# Side-chain replacements in a minibinder against superoxide dismutase

A phenylalanine near the end of the target chain, its ring surrounded by binder side chains, was the most distinctive residue of this site. The target was superoxide dismutase from a Bryobacteraceae bacterium, possibly a single domain of it, and the binder was a helical minibinder of 83 residues. All structures and binding outcomes described here were computed, and none was measured.

Target sequence: MRILSVLTPKSTANRSDFERLSLSEEKTLWQLYAGHKVREMYFQPEPIKVVLVWEEENISKVSELLATLPMVQEDLFSIELIHLGPWMPLQALFREEALQ

Starting binder: SFQEEVVEQTTDPENLMVILKALYQIRDKVPESQKALRQRLLRRAAEKIKASEDFPSSARYMNPEYGEKDGFDYAEVVEEVLQ

Folding the sequences together gives this model.
């Protein structure tokens, strides 16, 4: 299933924490990307958001993989997880009214 | 046809499963002149779903997530259509 994670820096996190962990974070994230767990990676600069699109079995598995990231282990982010389901309205093109 | 183009351009297996279910459920509602088109669309959607790298895992994820009242088994329907 496709899952969206939105990571927002906590107000308690400071720039030096992110700088200190930056190399190890990017190495770990690259392994997830190269392993086809993370499909897409985006950065919003203002307000800062890290946006990851996952391909995984369920939300619990994504939470486990997020916990391997050094910055997540250091509790630097608030994390929101959203299941990205199919576009259900597409079915309207294939109902009986459309096949007359 | 327009519907044939939509099936061909749809690459996401979960969107193809929305199409498959919609077509499957209207079996008794399609006029005689459209039955052959419905069968072609059903078969093509099922072929693309089965060819996906995530099949049958993608079909398994669809069932729990979309609140199926009677439990629509997408993998079983794909195999039925392709028999």
């Amino acid at each position: 299933m496709r899952i969206l994670s939105v990571l927002t820096p906590k107000s308690t996190a400071n720039r030096s924490d992110f700088e200190r962990l930056s190399l190890s974070e990017e190495k770990t994230l690259w392994q997830l990307y190269a392993g086809h767990k993370v499909r897409e990676m985006y950065f919003q600069p203002e307000p800062i958001k890290v946006v990851l699109v996952w391909e995984e079995e369920n939300i619990s598995k994504v939470s486990e993989l997020l916990a391997t990231l050094p910055m997540v282990q250091e509790d630097l982010f608030s994390i929101e997880l959203i299941h990205l389901g199919p576009w259900m309205p597409l079915q309207a093109l294939f109902r009986e009214e459309a096949l007359q | 046809s327009f519907q044939e183009e939509v099936v061909e351009q749809t690459t996401d297996p979960e969107n193809l499963m929305v199409i498959l279910k919609a077509l499957y459920q209207i079996r008794d509602k399609v006029p005689e002149s459209q039955k052959a088109l419905r069968q072609r669309l059903l078969r093509r959607a099922a072929e693309k779903i089965k060819a996906s790298e995530d099949f049958p895992s993608s079909a398994r994820y669809m069932n729990p997530e979309y609140g199926e009242k009677d439990g629509f088994d997408y993998a079983e329907v794909v195999e039925e259509v392709l028999q």

In the starting complex, that phenylalanine, F94, lay against binder Q3, V6, V7, I19, L23 and L41, contributed by the first three helices. Binder D12 and K29 formed salt bridges with target R2 and E96, respectively. Each variant was built from, and compared with, the best design so far, called the parent sequence. Replacements always refer to the binder.

## 1. F2L and A22D

The predicted outcome of F2L with A22D was a loss of binding. Leucine only grazed target L93, where phenylalanine had rested, while aspartate added a hydrogen bond to target Q91. Reduced packing or the cost of partly burying a charge may have outweighed that bond.

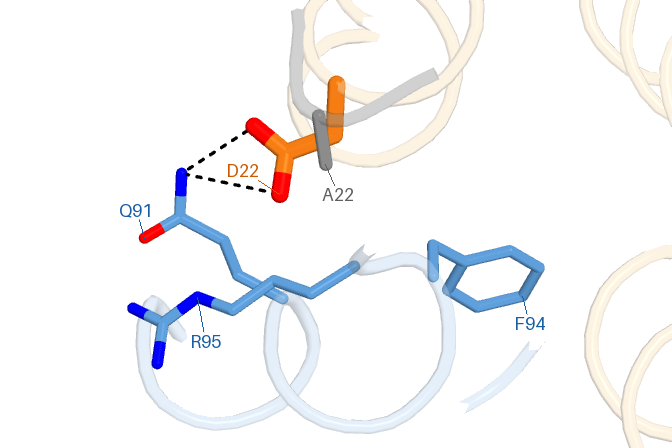
A22D beside target Q91, F94 and R95, with the old side chain gray, the new one orange and target residues blue. Here and below, any dashes link polar atoms that lie close in one sampled model; the discussion ignores those that don't recur across predictions.

## 2. D12Y, V18M, A22L and Q34I

The D12Y, V18M, A22L and Q34I variant was about equal to the parent sequence in predicted binding. Methionine reached further, to target W87, leucine added target F94 and R95, and isoleucine kept glutamine's neighbours. Tyrosine gave up the salt bridge to target R2 but bonded to the backbone of target L84. Gains and losses possibly cancelled, and the variant was not retained.

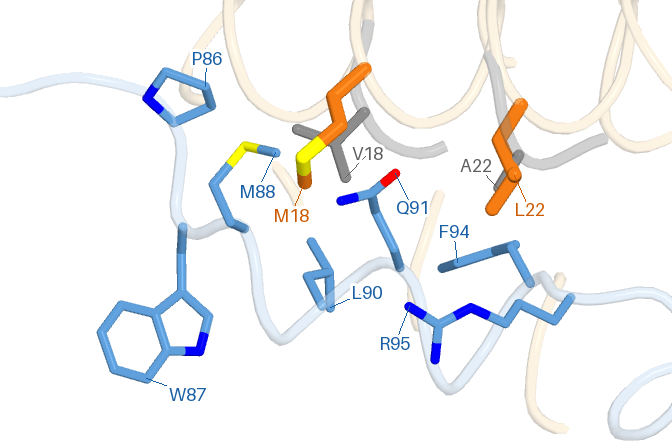
V18M and A22L with target P86, W87, M88, L90, Q91, F94 and R95.

## 3. V6S, I19N and E65P

The binder with V6S, I19N and E65P was expected to bind far less avidly than the parent sequence. No reliable bound arrangement emerged. Binder V6 and I19 had together covered target L90, L93 and F94, a greasy patch that polar side chains would probably suit poorly. Proline could also have disturbed the binder's fourth helix.

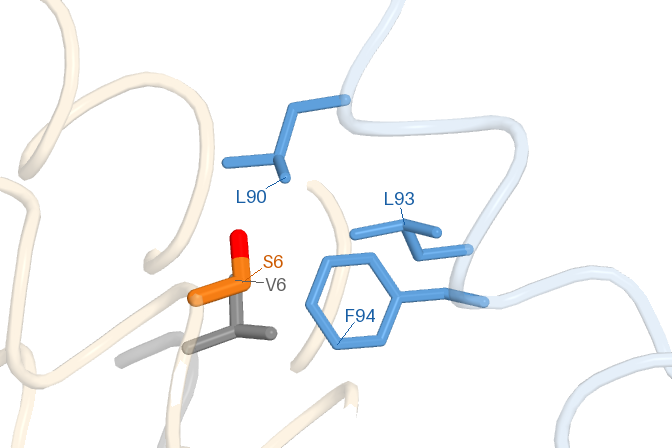
V6S with target L90, L93 and F94.

## 4. V6A, E14N, I19L and E65D

The computed outcome of V6A, E14N, I19L and E65D was a large loss of binding, and the binder could not be placed with confidence. Alanine and leucine kept the positions facing target F94 nonpolar, so size and shape may matter there too. However, binder E14, which had touched target P86, and E65 changed at the same time.

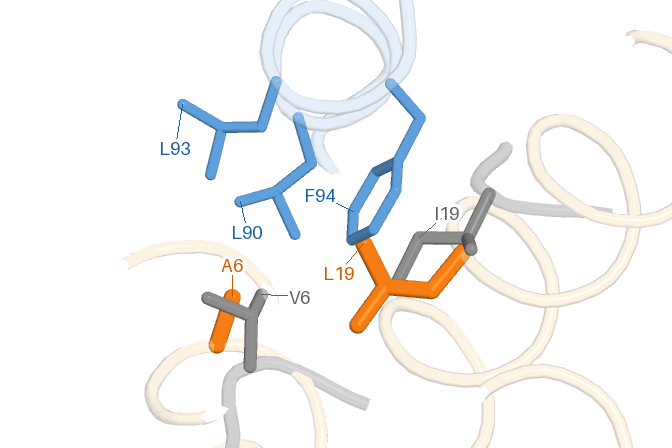
V6A and I19L with target L90, L93 and F94.

## 5. Q3R, D12Y, N15I and L41F

The Q3R, D12Y, N15I and L41F variant was predicted to be a far weaker binder than the parent sequence. Its placement was too uncertain to reveal new contacts. An isoleucine side chain cannot reproduce the hydrogen bond from binder N15 to the backbone of target W87, and phenylalanine might have crowded target F94, but neither replacement was tested alone.

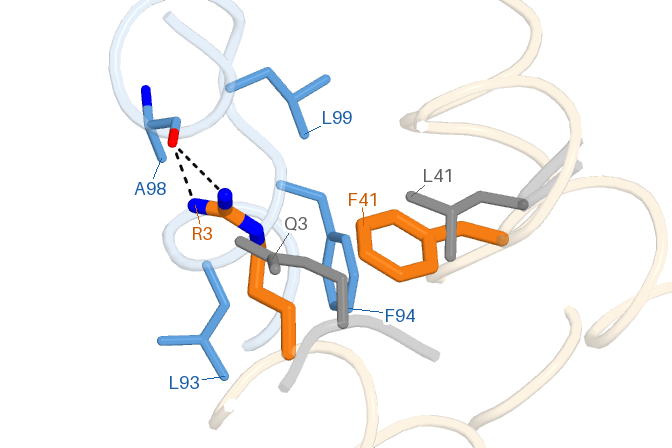
Q3R and L41F with target L93, F94, A98 and L99.

## 6. D54Y and S57R

The binder with D54Y and S57R was expected to bind more avidly than the parent sequence. Neither position, both in the fourth helix, had made steady contact before. Tyrosine now lay against target H36, R39 and E55. Arginine formed a salt bridge with target E56 and hydrogen bonds to the backbone of target H36 and E55, despite nearing the positive target K37.

Binder Y61 also engaged target M1 and E56. The longer side chains apparently extended the interface onto a polar patch, and this variant became the parent sequence.

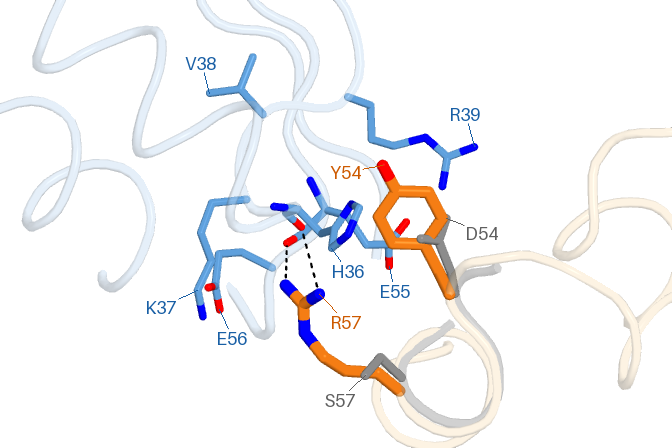
S57R and D54Y with target H36, K37, R39, E55 and E56, the old binder overlaid on the new pose.

## 7. T10D, D12P, Y54F and Y61S

T10D, D12P, Y54F and Y61S brought a large predicted loss of binding, with no dependable model of the complex. Proline removed the charge that had paired with target R2, serine removed the ring beside target E56 and E57, and aspartate introduced a charge at a position near target L90. Any cost of losing the hydroxyl of binder Y54 could not be separated from these.

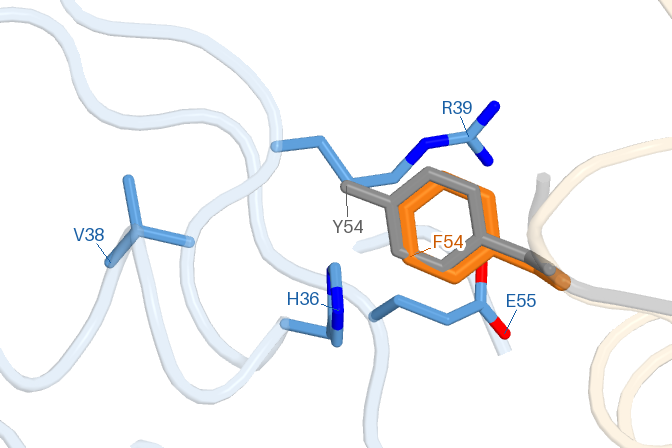
Y54F with target H36, V38, R39 and E55.

## 8. D12S, I26Y and Q34K

The D12S, I26Y and Q34K variant was modelled as a much weaker binder than the parent sequence. Serine lost the salt bridge to target R2, and tyrosine failed to keep isoleucine's contacts with target E96 and L99, so a larger side chain gave less coverage. Lysine's new hydrogen bond to the backbone of target E96 evidently did not compensate.

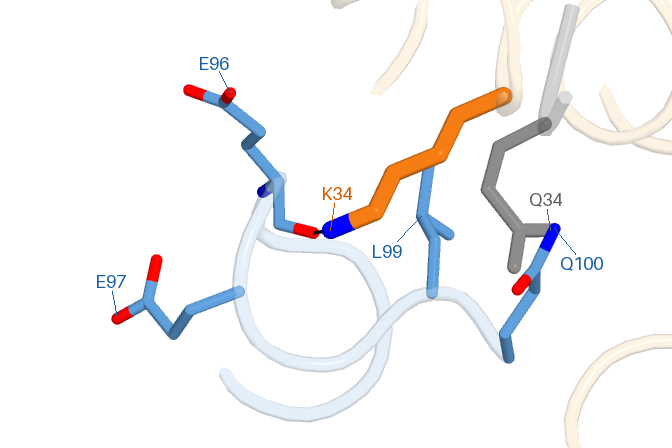
Q34K with target E96, E97, L99 and Q100.

## 9. E14F, K29W, R57N and Y66N

With E14F, K29W, R57N and Y66N, the binder was expected to bind far less avidly than the parent sequence. Phenylalanine removed a negative charge near target E55 and settled against target R2, E55 and P86. However, tryptophan lost the salt bridge to target E96, and neither asparagine made steady contact. Those losses plausibly dominated.

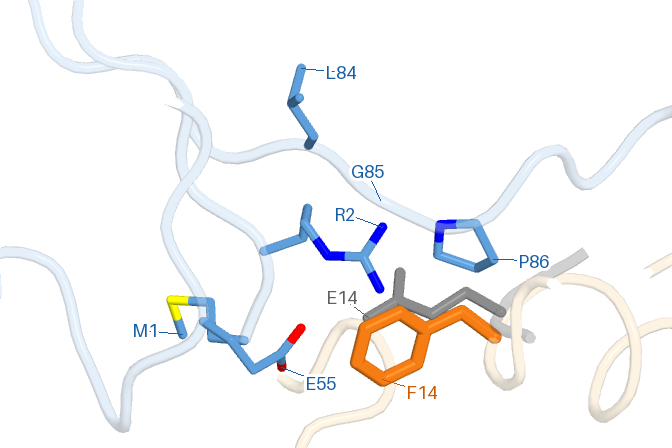
E14F with target M1, R2, E55 and P86.

## 10. F2L, E53I and P64R

The predicted outcome of F2L, E53I and P64R was a gain in binding. Isoleucine rested against target H36, which glutamate had only brushed, perhaps because a nonpolar side chain suits that ring. Leucine again loosened contact with target L93, and arginine exchanged proline's packing against target P86 and M88 for glancing contact with target M1 and E57.

Elsewhere, binder E14 gained a hydrogen bond to the backbone of target M1, while binder R57 lost its bonds to the target backbone. These mixed changes only partly explained the result. All three replacements entered the parent sequence.

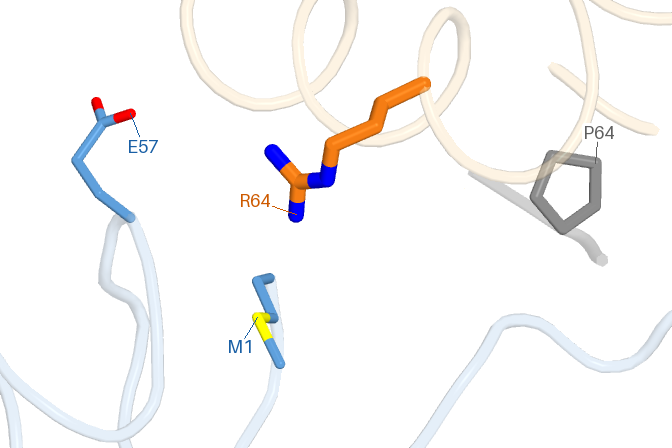
P64R with target M1 and E57, the old binder overlaid on the new pose.

## 11. N15F and Y61W

The N15F and Y61W variant was computed to be a far weaker binder than the parent sequence. Both new rings spread onto target P86, but binder position 15 lost its hydrogen bond to the backbone of target W87, and position 61 lost its bond to target H83. Extra bulk seemed a poor substitute for these directional interactions.

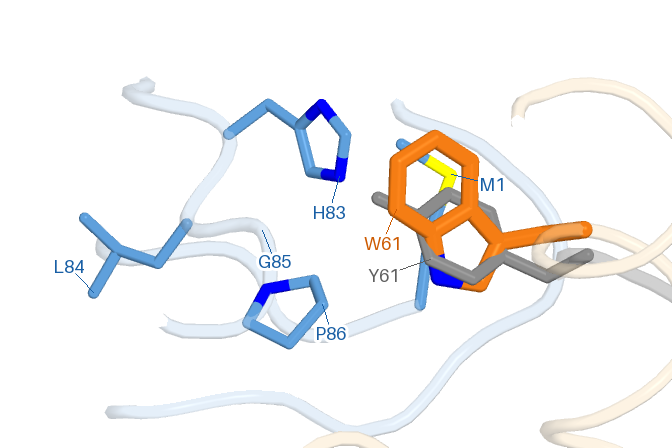
Y61W with target M1, H83, G85 and P86.

## 12. Q3R and I26R

The binder with Q3R and I26R was expected to bind less avidly than the parent sequence. Binder R3 added a hydrogen bond to the backbone of target R95, but both positions lost contact with target L99. Binder R26 also sat near the positive side chain of target R95, suggesting that repulsion compounded the lost packing.

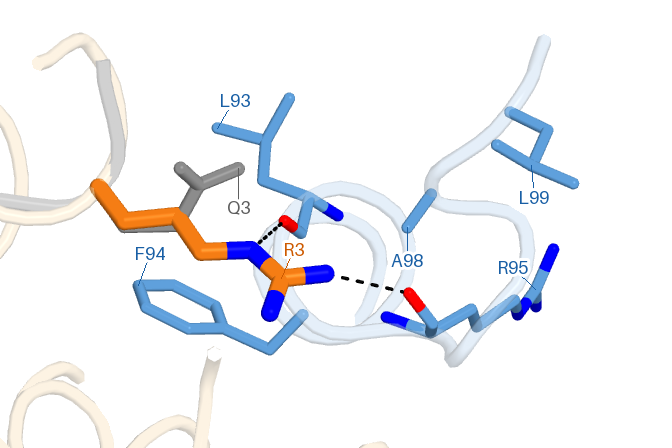
Q3R with target L93, F94, R95, A98 and L99.

## 13. K29L, I53A and Y61F

The modelled outcome of K29L, I53A and Y61F was a loss of binding. Each position kept its neighbours, including target H36 for the smaller alanine. However, leucine could not form the salt bridge to target E96, and phenylalanine lacked the hydroxyl for bonding to target H83. Touching the same residues was apparently insufficient without the polar pairing.

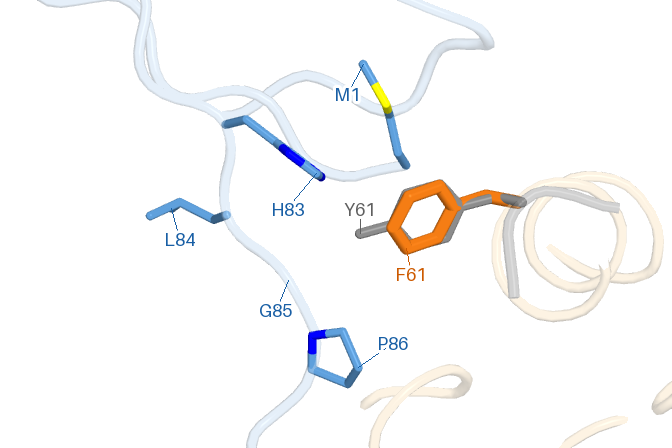
Y61F with target M1, H83, G85 and P86.

## 14. D12L, P31V, I53P and Y54N

The D12L, P31V, I53P and Y54N variant was predicted to be a much weaker binder than the parent sequence. The binder shifted, and none of the replaced positions held a steady contact. Gone were the salt bridges from binder D12 to target R2 and R39, along with packing against target Q100 and around target H36. Which replacement drove the shift was unclear.

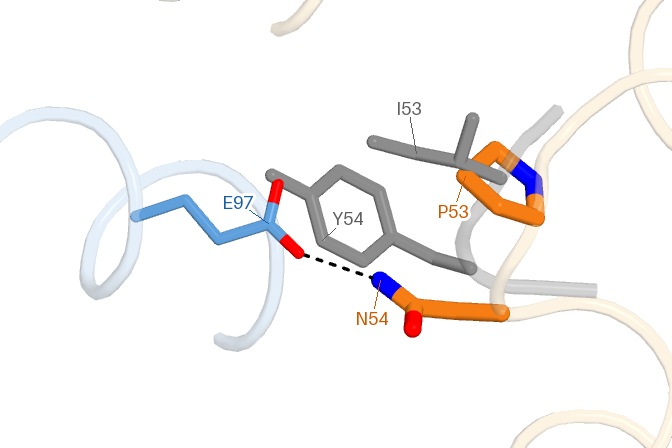
Y54N and I53P with target E97, the old binder overlaid on the new pose.

## 15. A22G and L41N

With A22G and L41N, the binder was expected to bind less avidly than the parent sequence. Glycine lost alanine's contact with target Q91, and asparagine withdrew from target F94. Both probably thinned the nonpolar packing in this region, and glycine may also have loosened the binder's second helix.

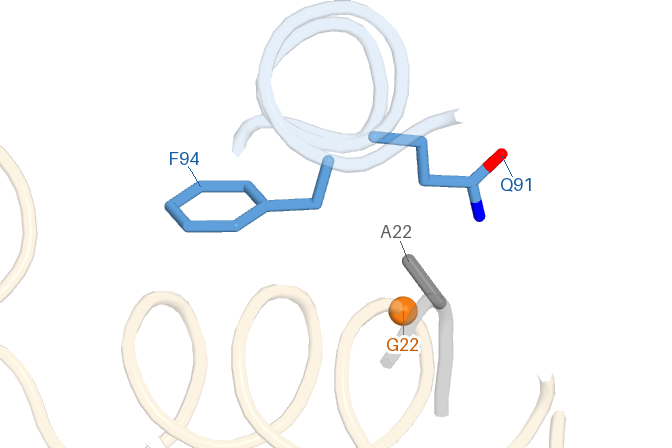
A22G with target Q91 and F94.

## 16. P13V, S52D, R57S and A75K

The computed outcome of P13V, S52D, R57S and A75K was a gain in binding. Serine removed a positive charge near target K37, and binder Y54 gained a hydrogen bond to the backbone of target H36. The departing arginine had already lost its earlier salt bridge and hydrogen bonds, so it may have become dispensable.

The other positions made no steady target contact before or after, though replacing proline might have steadied the second helix. No single cause was isolated, and all four replacements joined the parent sequence.

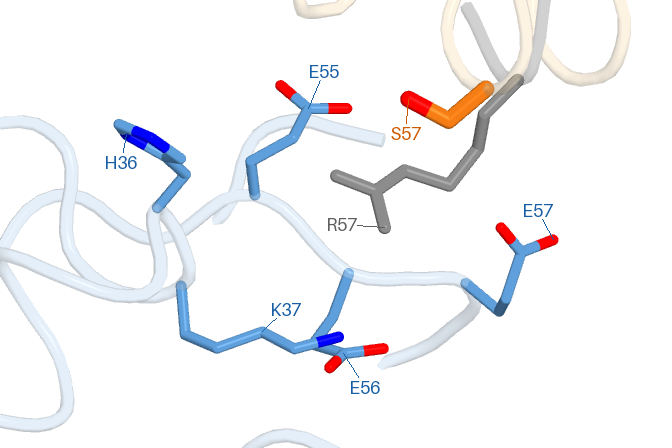
R57S with target H36, K37, E55, E56 and E57.

## 17. L2V, L23M, K29I and Y66E

The L2V, L23M, K29I and Y66E variant was predicted to be a weaker binder than the parent sequence. Valine still skimmed target L93, and methionine stayed against target F94. The likelier costs were isoleucine's loss of the salt bridge to target E96 and glutamate's loss of contact with target P86, on a nonpolar surface better suited to a ring.

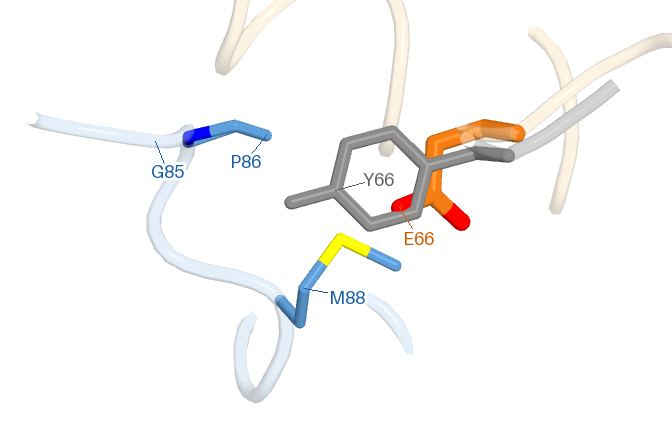
Y66E with target G85, P86 and M88.

## What this target wants from a binder

The best design was variant 16, with far better predicted binding than the start. It carried F2L, P13V, S52D, E53I, D54Y, P64R and A75K, while position 57 had returned to serine.

Final binder: SLQEEVVEQTTDVENLMVILKALYQIRDKVPESQKALRQRLLRRAAEKIKADIYFPSSARYMNREYGEKDGFDYKEVVEEVLQ

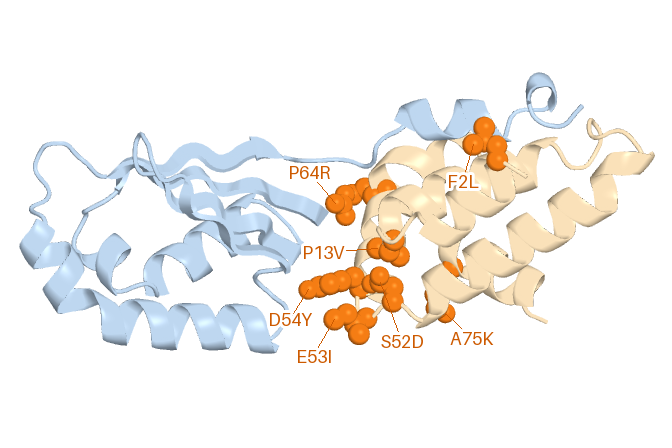
The whole final complex, with the target pale blue, the binder pale orange and side chains that differ from the start as orange spheres.

Because replacements always came in groups, the preferences of individual positions remain inferences. The predictions favor a close-fitting aliphatic surface around target L90, L93 and F94, supplied by binder V6, V7, I19 and L23, with I26 covering target L99. They also favor extending the interface to target H36 through a nonpolar I53 and an aromatic Y54, and keeping the ring of binder Y66 against target P86 and M88.

Around that packing, the predictions favor specific polar partners: an acid at binder position 12 for target R2 and R39, asparagine at 15 for the backbone of target W87, lysine at 29 for target E96, and tyrosine at 61 for target H83. The acid was given up without a net predicted cost only in a variant that added packing elsewhere. The changes to avoid, on these predictions, are smaller or polar side chains in the nonpolar cluster around target F94, a positive charge beside the side chain of target R95, and trading an established hydrogen bond or salt bridge for bulk alone.